Side-chain recognition between a nanobody and a Helicobacter HP0495 family protein

The target, an HP0495 family protein from Helicobacter (possibly one domain of it): MRHIEGKPNIIYPCKWEFRIIGESQERLTTIIQELVQKPYNLIIKNHSSKGRFISMHLDVEVIDETERNSIYSALSSHPEVKMVL

The starting nanobody: QVKLEESGGGLVQAGGSLRLSCAASGSTSSIGFMGWFRQAPGKEREFVADITFINGRKYYADSVKGRFTIYRDNYKNTVYLQMNSLKPEDTAVYYCNALDPDTMQEYWGQGTQVTVSS

In silico complex, binder last:
Amino acid sequence: MRHIEGKPNIIYPCKWEFRIIGESQERLTTIIQELVQKPYNLIIKNHSSKGRFISMHLDVEVIDETERNSIYSALSSHPEVKMVL
Amino acid sequence: QVKLEESGGGLVQAGGSLRLSCAASGSTSSIGFMGWFRQAPGKEREFVADITFINGRKYYADSVKGRFTIYRDNYKNTVYLQMNSLKPEDTAVYYCNALDPDTMQEYWGQGTQVTVSS
Repeated sequence: MRHIEGKPNIIYPCKWEFRIIGESQERLTTIIQELVQKPYNLIIKNHSSKGRFISMHLDVEVIDETERNSIYSALSSHPEVKMVL
Repeated sequence: QVKLEESGGGLVQAGGSLRLSCAASGSTSSIGFMGWFRQAPGKEREFVADITFINGRKYYADSVKGRFTIYRDNYKNTVYLQMNSLKPEDTAVYYCNALDPDTMQEYWGQGTQVTVSS
């Protein structure tokens, strides 16, 4: 799910979807396993049209905005993670 | 559809500078990053630099760190590559690249030649 324009009223806990893009499925899977210390579902979506990138969806329950932002920051700061949406 | 147009290439003496531009036109609202690759004759295309639009994060190949700077014009879908302290080994065709993360469509420009003479 893309960043939401504005600041919606989100009721926690809730299931949150992070869209993660990088260049290696194996590396992204390992990075997510290392950074997310709670149960999650990981869905491999697709490769980019020229094959350089892979998109994965990370579904995880977040208990509040602090946890959501913490997961976002950890993933988006990793040098092998191209984008988190 | 997105079209990428590179400009700013040319012939320059070693130690000199060039600024490349890549302008994106068309359905550009969901482009998530833009960047540069280069290809010298007889070599594989290699990564040079990119910038991620959502957070402004920049990455550089080791061979260009400290000499090249990528930056975005926030009011235009244009990305620049400032190339300083150019060396003959920087001679290549430079290609602009972009990704739309919503569709996962990659786009490439036609390339612009950079030639660095000794």

The site lay across the target's strands, including Arg19, Ile21, Lys82, Met83 and Leu85. It extended over the loop from Ser48 to Phe53 and the segment from Ser76 to Val81. Residues are numbered sequentially along each chain, without an antibody numbering scheme. All structures and effects on binding came from computational prediction, and none was measured.

The first step put serine in place of Met104 and tyrosine in place of Glu106, both in the nanobody's CDR3. The methionine had rested against the target's Ile21, Phe53 and their neighbors, while the glutamate had hydrogen-bonded along its Ser48 to Arg52 loop. Predicted affinity fell sharply from that of the starting design, which remained the current lead. The variant had no reliable placement on the target, perhaps because nonpolar packing and polar anchoring were disturbed together.

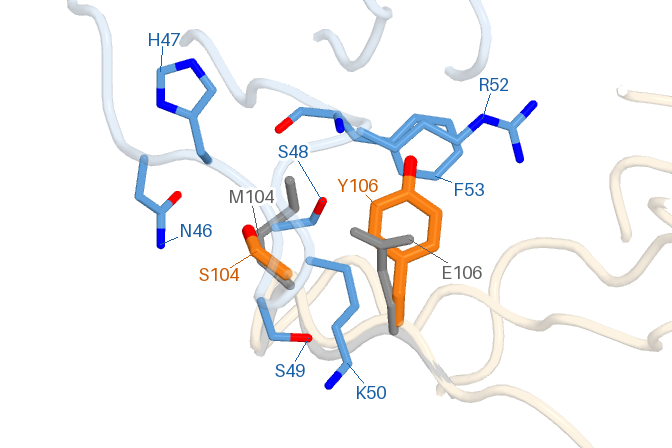
Ser104 and Tyr106, overlaid on the earlier pose beside the target's Asn46 to Phe53 region, with old side chains gray, new ones orange and target residues blue. Dashes in these pictures mark polar contacts in a single prediction; the text counts only contacts that most of the models share.

Next came aspartate in place of Gly32, which grazed the target's Met83, and phenylalanine in place of Tyr59, which lay against the target's Pro79 and hydrogen-bonded to its backbone. Predicted binding was essentially unchanged, and neither was kept. Asp32 met Met83, and Phe59 retained the proline contact without the hydrogen bond, suggesting that the hydroxyl was dispensable.

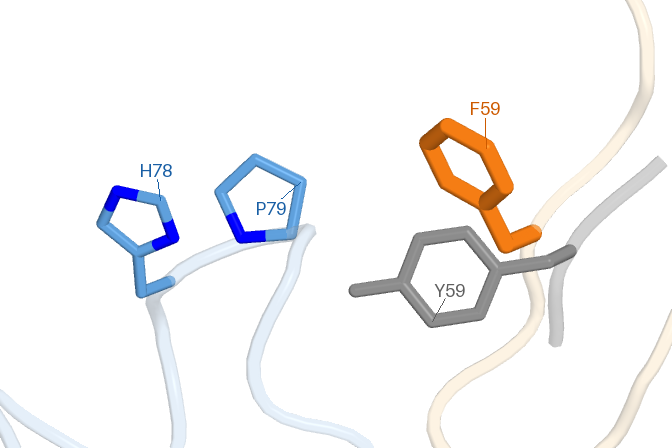
Phenylalanine in place of Tyr59, near the target's His78 and Pro79.

Serine was then tried alone in place of Glu106, whose partners included the target's Ser48 and the backbone of Lys50, Gly51 and Arg52. Predicted affinity decreased, and the glutamate stayed. Again the complex could not be modelled with confidence. A carboxylate can accept hydrogen bonds from several backbone amides at once, which a short hydroxyl side chain probably could not reproduce.

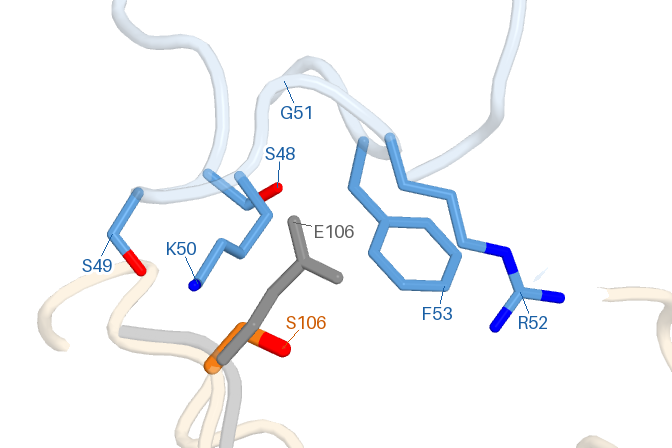
Serine in place of Glu106, beside the target's Ser48 to Phe53 loop.

In CDR1, leucine went in place of Phe33, which had leaned on the target's Phe53. Predicted binding was stronger, and this variant became the current lead. Leu33 reached both Phe53 and Met83, while the nanobody's framework residue Phe47 gained contact with the target's Arg52. The smaller, more flexible side chain may have fitted this nonpolar patch more comfortably.

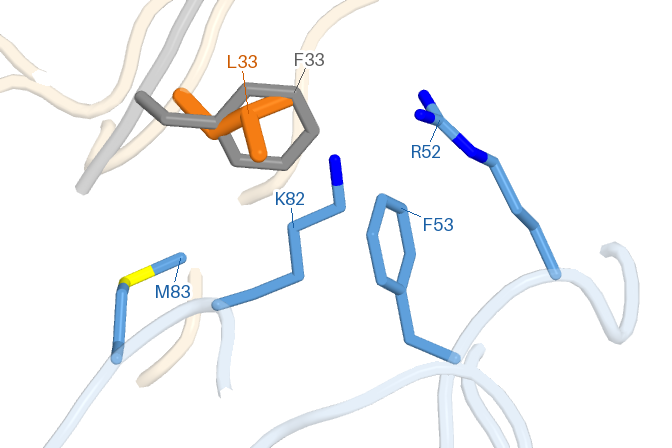
Leucine in place of Phe33, among the target's Arg52, Phe53, Lys82 and Met83.

The following step combined serine in place of Leu33, giving up that side chain, with phenylalanine in place of Asp102, a salt-bridge partner of the target's Arg19. The pair lowered predicted affinity and was dropped. Ser33 hydrogen-bonded to the target's Lys82 and Phe102 lay on its Leu85, but the nanobody's Asp50 lost a salt bridge to the target's Arg52. The new contacts apparently did not repay the lost packing and charge pairing.

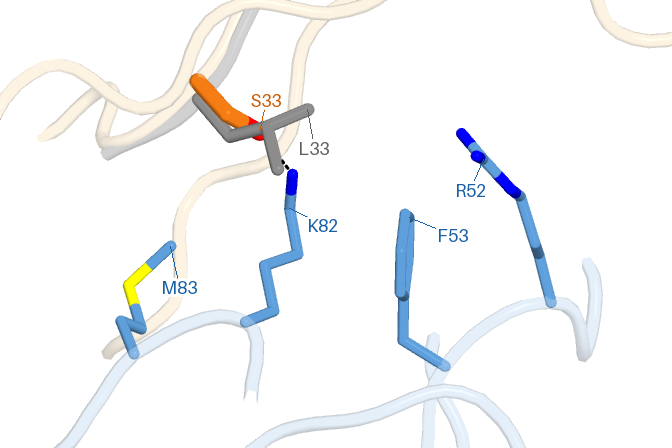
Serine in place of Leu33, with the target's Arg52, Phe53, Lys82 and Met83.

In CDR2, lysine was tested in place of Arg57, which hydrogen-bonded to the backbone of the target's Ser76 and His78. Predicted affinity held about level, and the arginine was retained. Lys57 made the same bonds and also reached Val81, so either long, positive donor seemed to suit these backbone carbonyls.

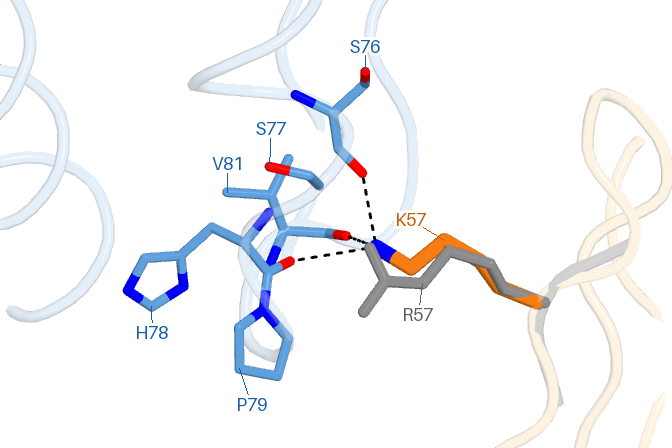
Lysine in place of Arg57, beside the target's Ser76 to Val81 segment.

Tryptophan in place of Gly32, at the edge of the target's Met83, was paired with asparagine in place of Asp102, the partner of its Arg19. Predicted binding was much weaker, leaving the current lead as it was. Trp32 covered Met83 and Leu85, while Asn102 only brushed Arg19. The lost charge pair, strain from a bulky residue at a glycine position, or both could have been responsible.

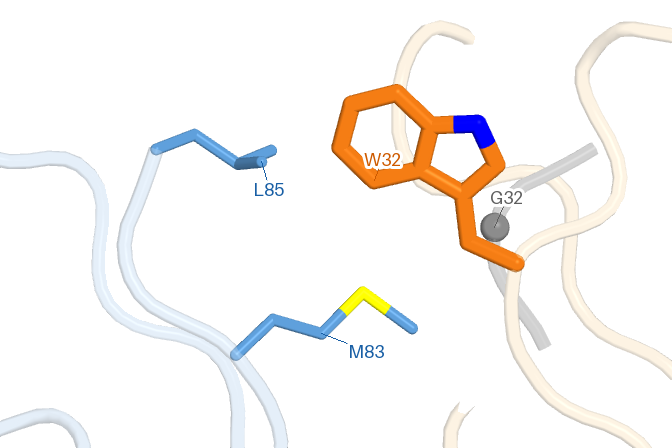
Tryptophan in place of Gly32, against the target's Met83 and Leu85.

Another step placed threonine in place of Lys58, which had no lasting target contact, and valine in place of Gln105, which hydrogen-bonded to the target's Ser49. There was little change in predicted affinity, and both were set aside. Thr58 also stayed clear of the target and Val105 scarcely met Ser49, implying that the glutamine's bond contributed little.

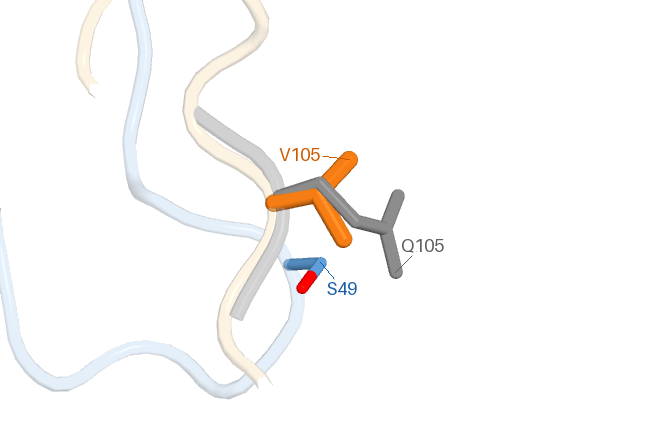
Valine in place of Gln105, next to the target's Ser49.

CDR3 then received phenylalanine in place of Leu99, which touched the target's Phe53, and glutamate in place of Gln105, the partner of its Ser49. Predicted affinity increased, and both passed into the current lead. Phe99 spread across the target's Ile21, Ser48, Phe53 and Met83, while Glu105 preserved the Ser49 bond. Fuller coverage of the nonpolar patch was a plausible reason, although this step did not separate the substitutions.

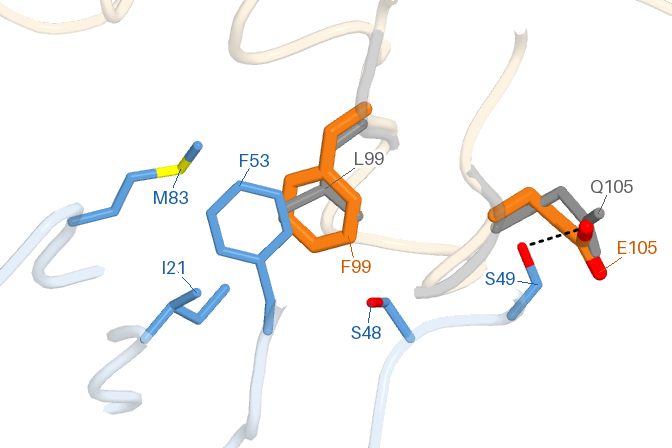
Phe99 and Glu105 in place of leucine and glutamine, with the target's Ile21, Ser48, Ser49, Phe53 and Met83.

Tyrosine in place of Gly32, beside the target's Met83, came with asparagine in place of Asp50. That aspartate formed salt bridges with the target's Arg52 and Lys82, though it also sat near the like-charged Glu23. A large decrease in predicted affinity followed, and neither was adopted. Tyr32 rested on Met83, but Asn50 hardly reached Arg52. Losing the salt bridges likely outweighed any relief from repulsion, and bulk at position 32 may have added to the cost.

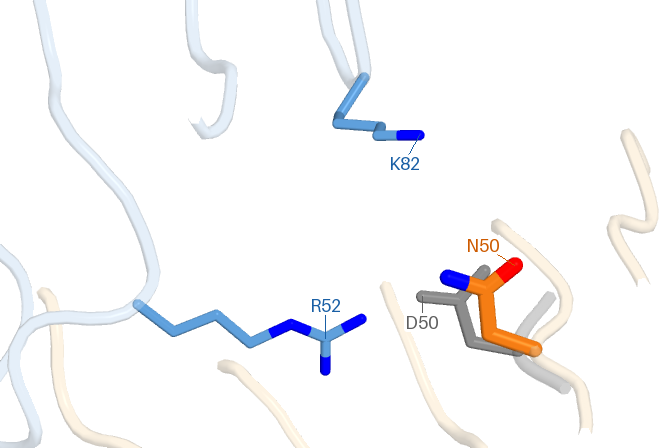
Asparagine in place of Asp50, near the target's Arg52 and Lys82.

Isoleucine was next put in place of Gly32, still bordering the target's Met83, and tryptophan in place of Arg57, the donor to its Ser76 and His78 backbone. This variant was predicted to bind far more weakly and was discarded. Ile32 touched Met83, and Trp57 lay on the target's Ser77 and Pro79 without the backbone bonds. Packing may have been a poor replacement for those bonds, but the enlarged residue 32 again confounded the comparison.

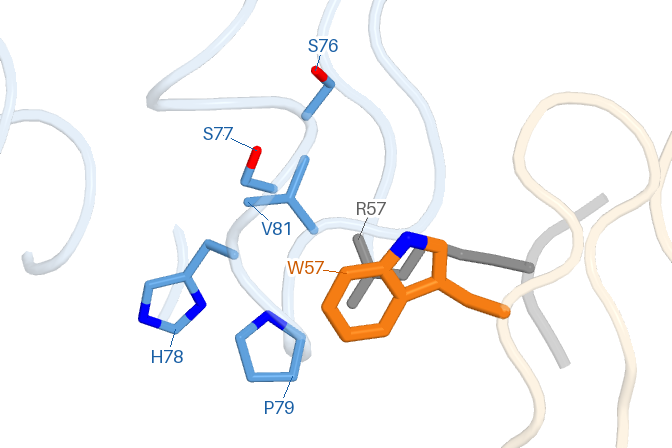
Tryptophan in place of Arg57, along the target's Ser76 to Val81 segment.

Tyrosine in place of Leu33 was combined with leucine in place of Phe99. Both outgoing residues touched the target's Phe53 and Met83. Predicted binding weakened, so the current lead stood. Tyr33 hydrogen-bonded to the target's Arg52, which lost its salt bridge to the nanobody's Asp50, and Leu99 fell short of the target's Ile21 and Ser48. Putting the ring at 33 rather than 99 seemed to fit the patch less well.

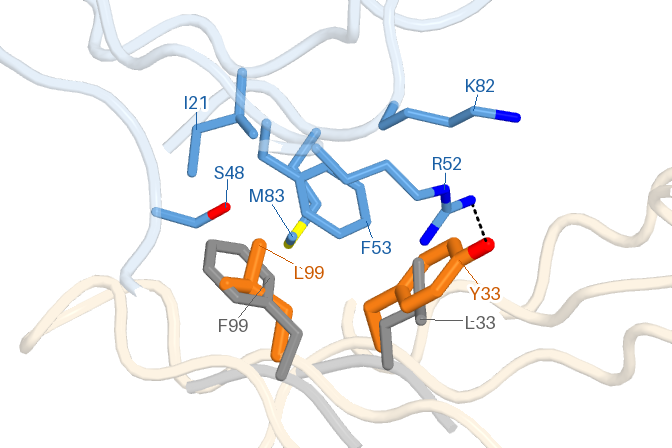
Tyr33 and Leu99 in place of leucine and phenylalanine, around the target's Ile21, Arg52, Phe53 and Met83.

Valine alone was then placed in place of Phe99, which spanned the target's Ile21, Ser48, Phe53 and Met83. Predicted affinity dropped steeply, and the phenylalanine was kept. Val99 reached only Phe53, and the nanobody's Leu33 lost its contact with Met83. This isolated substitution indicated that position 99 needed enough bulk to fill the space over the patch.

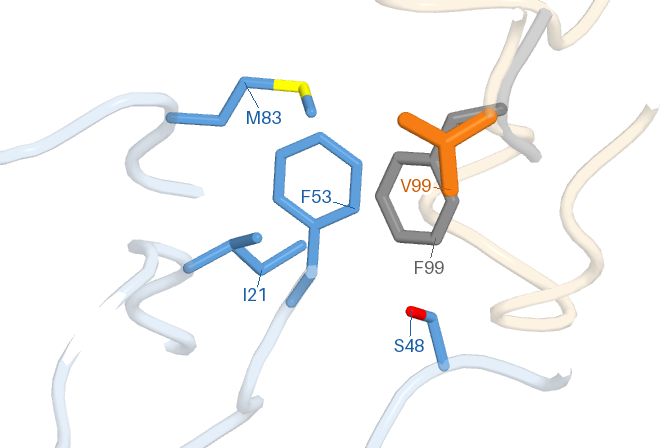
Valine in place of Phe99, facing the target's Ile21, Ser48, Phe53 and Met83.

Leucine in place of Glu105 tested a position that hydrogen-bonded to the target's Ser49. Predicted binding stayed much the same, and the glutamate remained. Leu105 made only glancing contact with Ser49. Neither the charge nor the bond appeared important, which pointed to Phe99 as the source of their earlier joint gain.

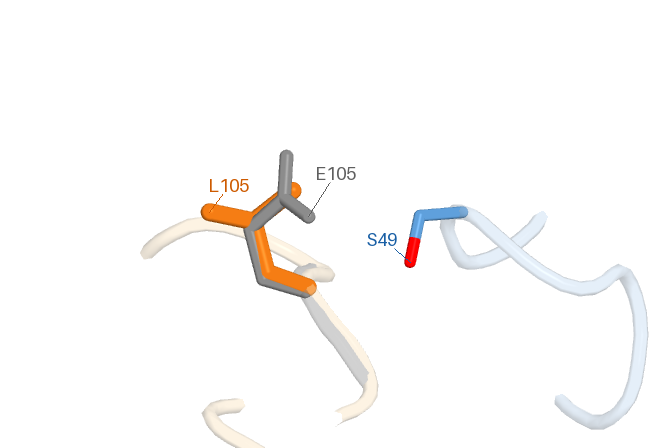
Leucine in place of Glu105, next to the target's Ser49.

Serine in place of Asp50, the partner of the target's Arg52 and Lys82, was joined by proline in place of Phe99, which covered its nonpolar patch. Predicted affinity decreased greatly, and the pair was abandoned. No dependable binding arrangement emerged. Charge pairing and aromatic packing had been removed together, and proline may also have distorted CDR3.

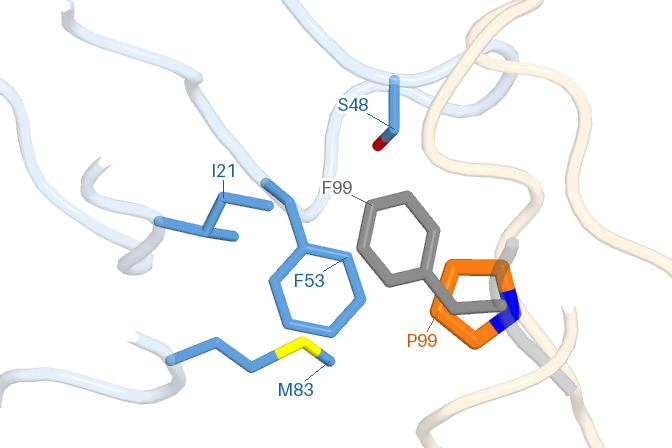
Proline in place of Phe99, overlaid on the earlier pose with the target's Ile21, Ser48, Phe53 and Met83.

A further step used valine in place of Leu33, which touched the target's Phe53, Lys82 and Met83, and glutamine in place of Tyr59, which engaged its Pro79, Val81 and Lys82. Predicted affinity was about the same, and the current lead was unchanged. Val33 kept only Lys82, and Gln59 skimmed the target's Glu23 and Lys82. The nanobody's Arg57 and Asn97 gained hydrogen bonds, to the target's Val81 and Arg52 respectively, perhaps offsetting the losses.

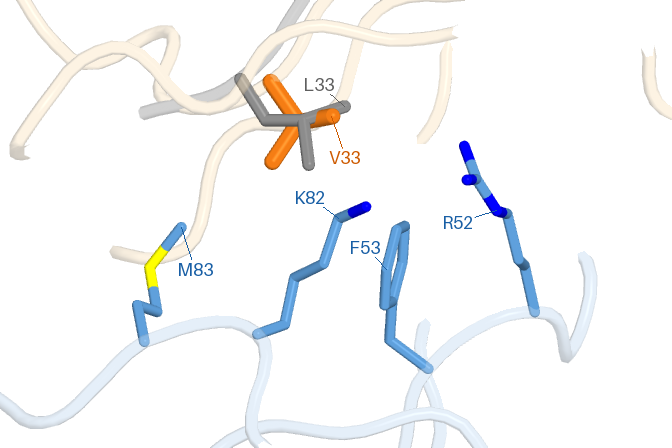
Valine in place of Leu33, with the target's Arg52, Phe53, Lys82 and Met83.

The nanobody then took valine in place of Thr52, lightly touching the target's Lys82 and Met83, and serine in place of Asn97, lightly touching its Arg52. Predicted binding grew stronger, and the variant became the current lead. Both new residues remained peripheral, while the nanobody's Met104 regained contact with the target's Ile21 and its Leu33 lost Lys82. These contacts did not clearly explain the gain.

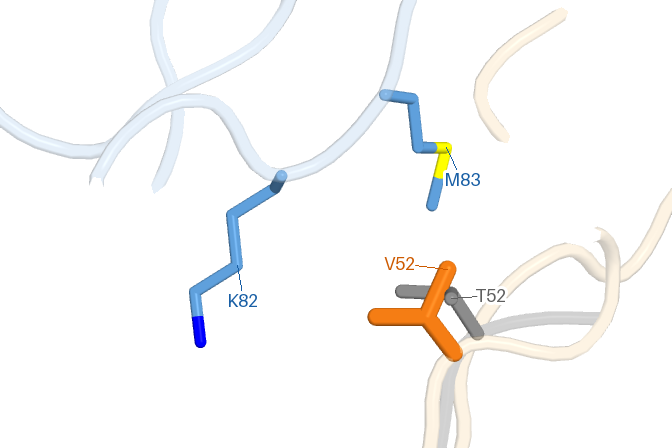
Valine in place of Thr52, near the target's Lys82 and Met83.

Leucine in place of the nanobody's Ile54, which made no consistent target contact, accompanied tyrosine in place of Phe99 on the nonpolar patch. Predicted affinity decreased, and neither was carried forward. Leu54 grazed the target's Tyr72 and Val84. Tyr99 kept the phenylalanine's partners, but the nanobody's Met104 lost the target's Ile21. A hydroxyl may have been unwelcome in these nonpolar surroundings, though Leu54 could also have contributed.

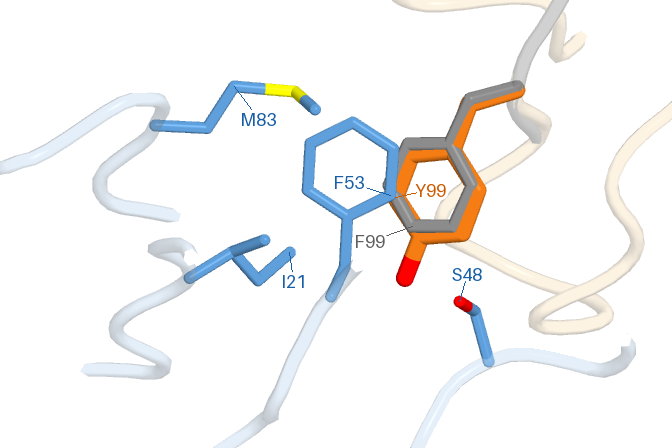
Tyrosine in place of Phe99, facing the target's Ile21, Ser48, Phe53 and Met83.

The best design overall carried Leu33, Val52, Ser97, Phe99 and Glu105. It had a confidently modelled interface and much stronger predicted binding than the starting nanobody.

Its sequence: QVKLEESGGGLVQAGGSLRLSCAASGSTSSIGLMGWFRQAPGKEREFVADIVFINGRKYYADSVKGRFTIYRDNYKNTVYLQMNSLKPEDTAVYYCSAFDPDTMEEYWGQGTQVTVSS

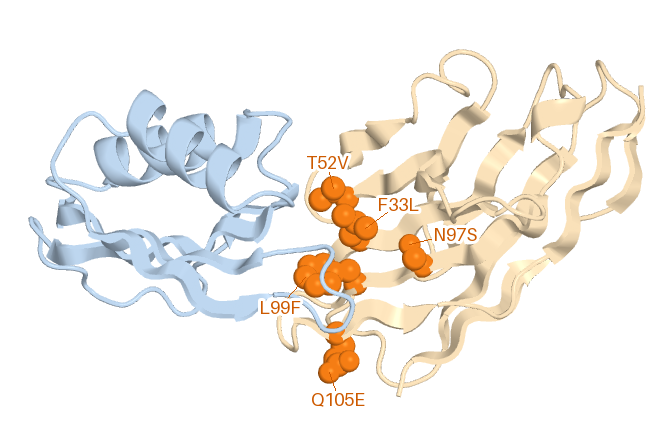
The final complex, with the target pale blue, the nanobody pale orange and side chains that differ from the start as orange spheres.

The predictions favored a nonpolar center bordered by charged anchors. Over the target's Ile21, Phe53 and Met83, they favored phenylalanine at nanobody position 99 and a modest aliphatic residue such as leucine at 33, with Met104 retained alongside. Around this center, they favored Glu106 for the target's Ser48 to Arg52 loop, Asp50 for its Arg52 and Lys82, and arginine or lysine at 57 for the backbone near its Ser76. Asp102, facing the target's Arg19, also seemed worth keeping. The evidence for nanobody positions 50, 102 and 104 came only from paired substitutions, as did the benefit of Val52 and Ser97.

Nanobody positions 58, 59 and 105 appeared tolerant. The predictions argued against shrinking residue 99, removing the anchors' charges, or placing serine or an aromatic ring at 33. Every variant with a bulky residue at 32 also had much weaker predicted binding despite added contact with the target, although each carried another substitution that could have been responsible.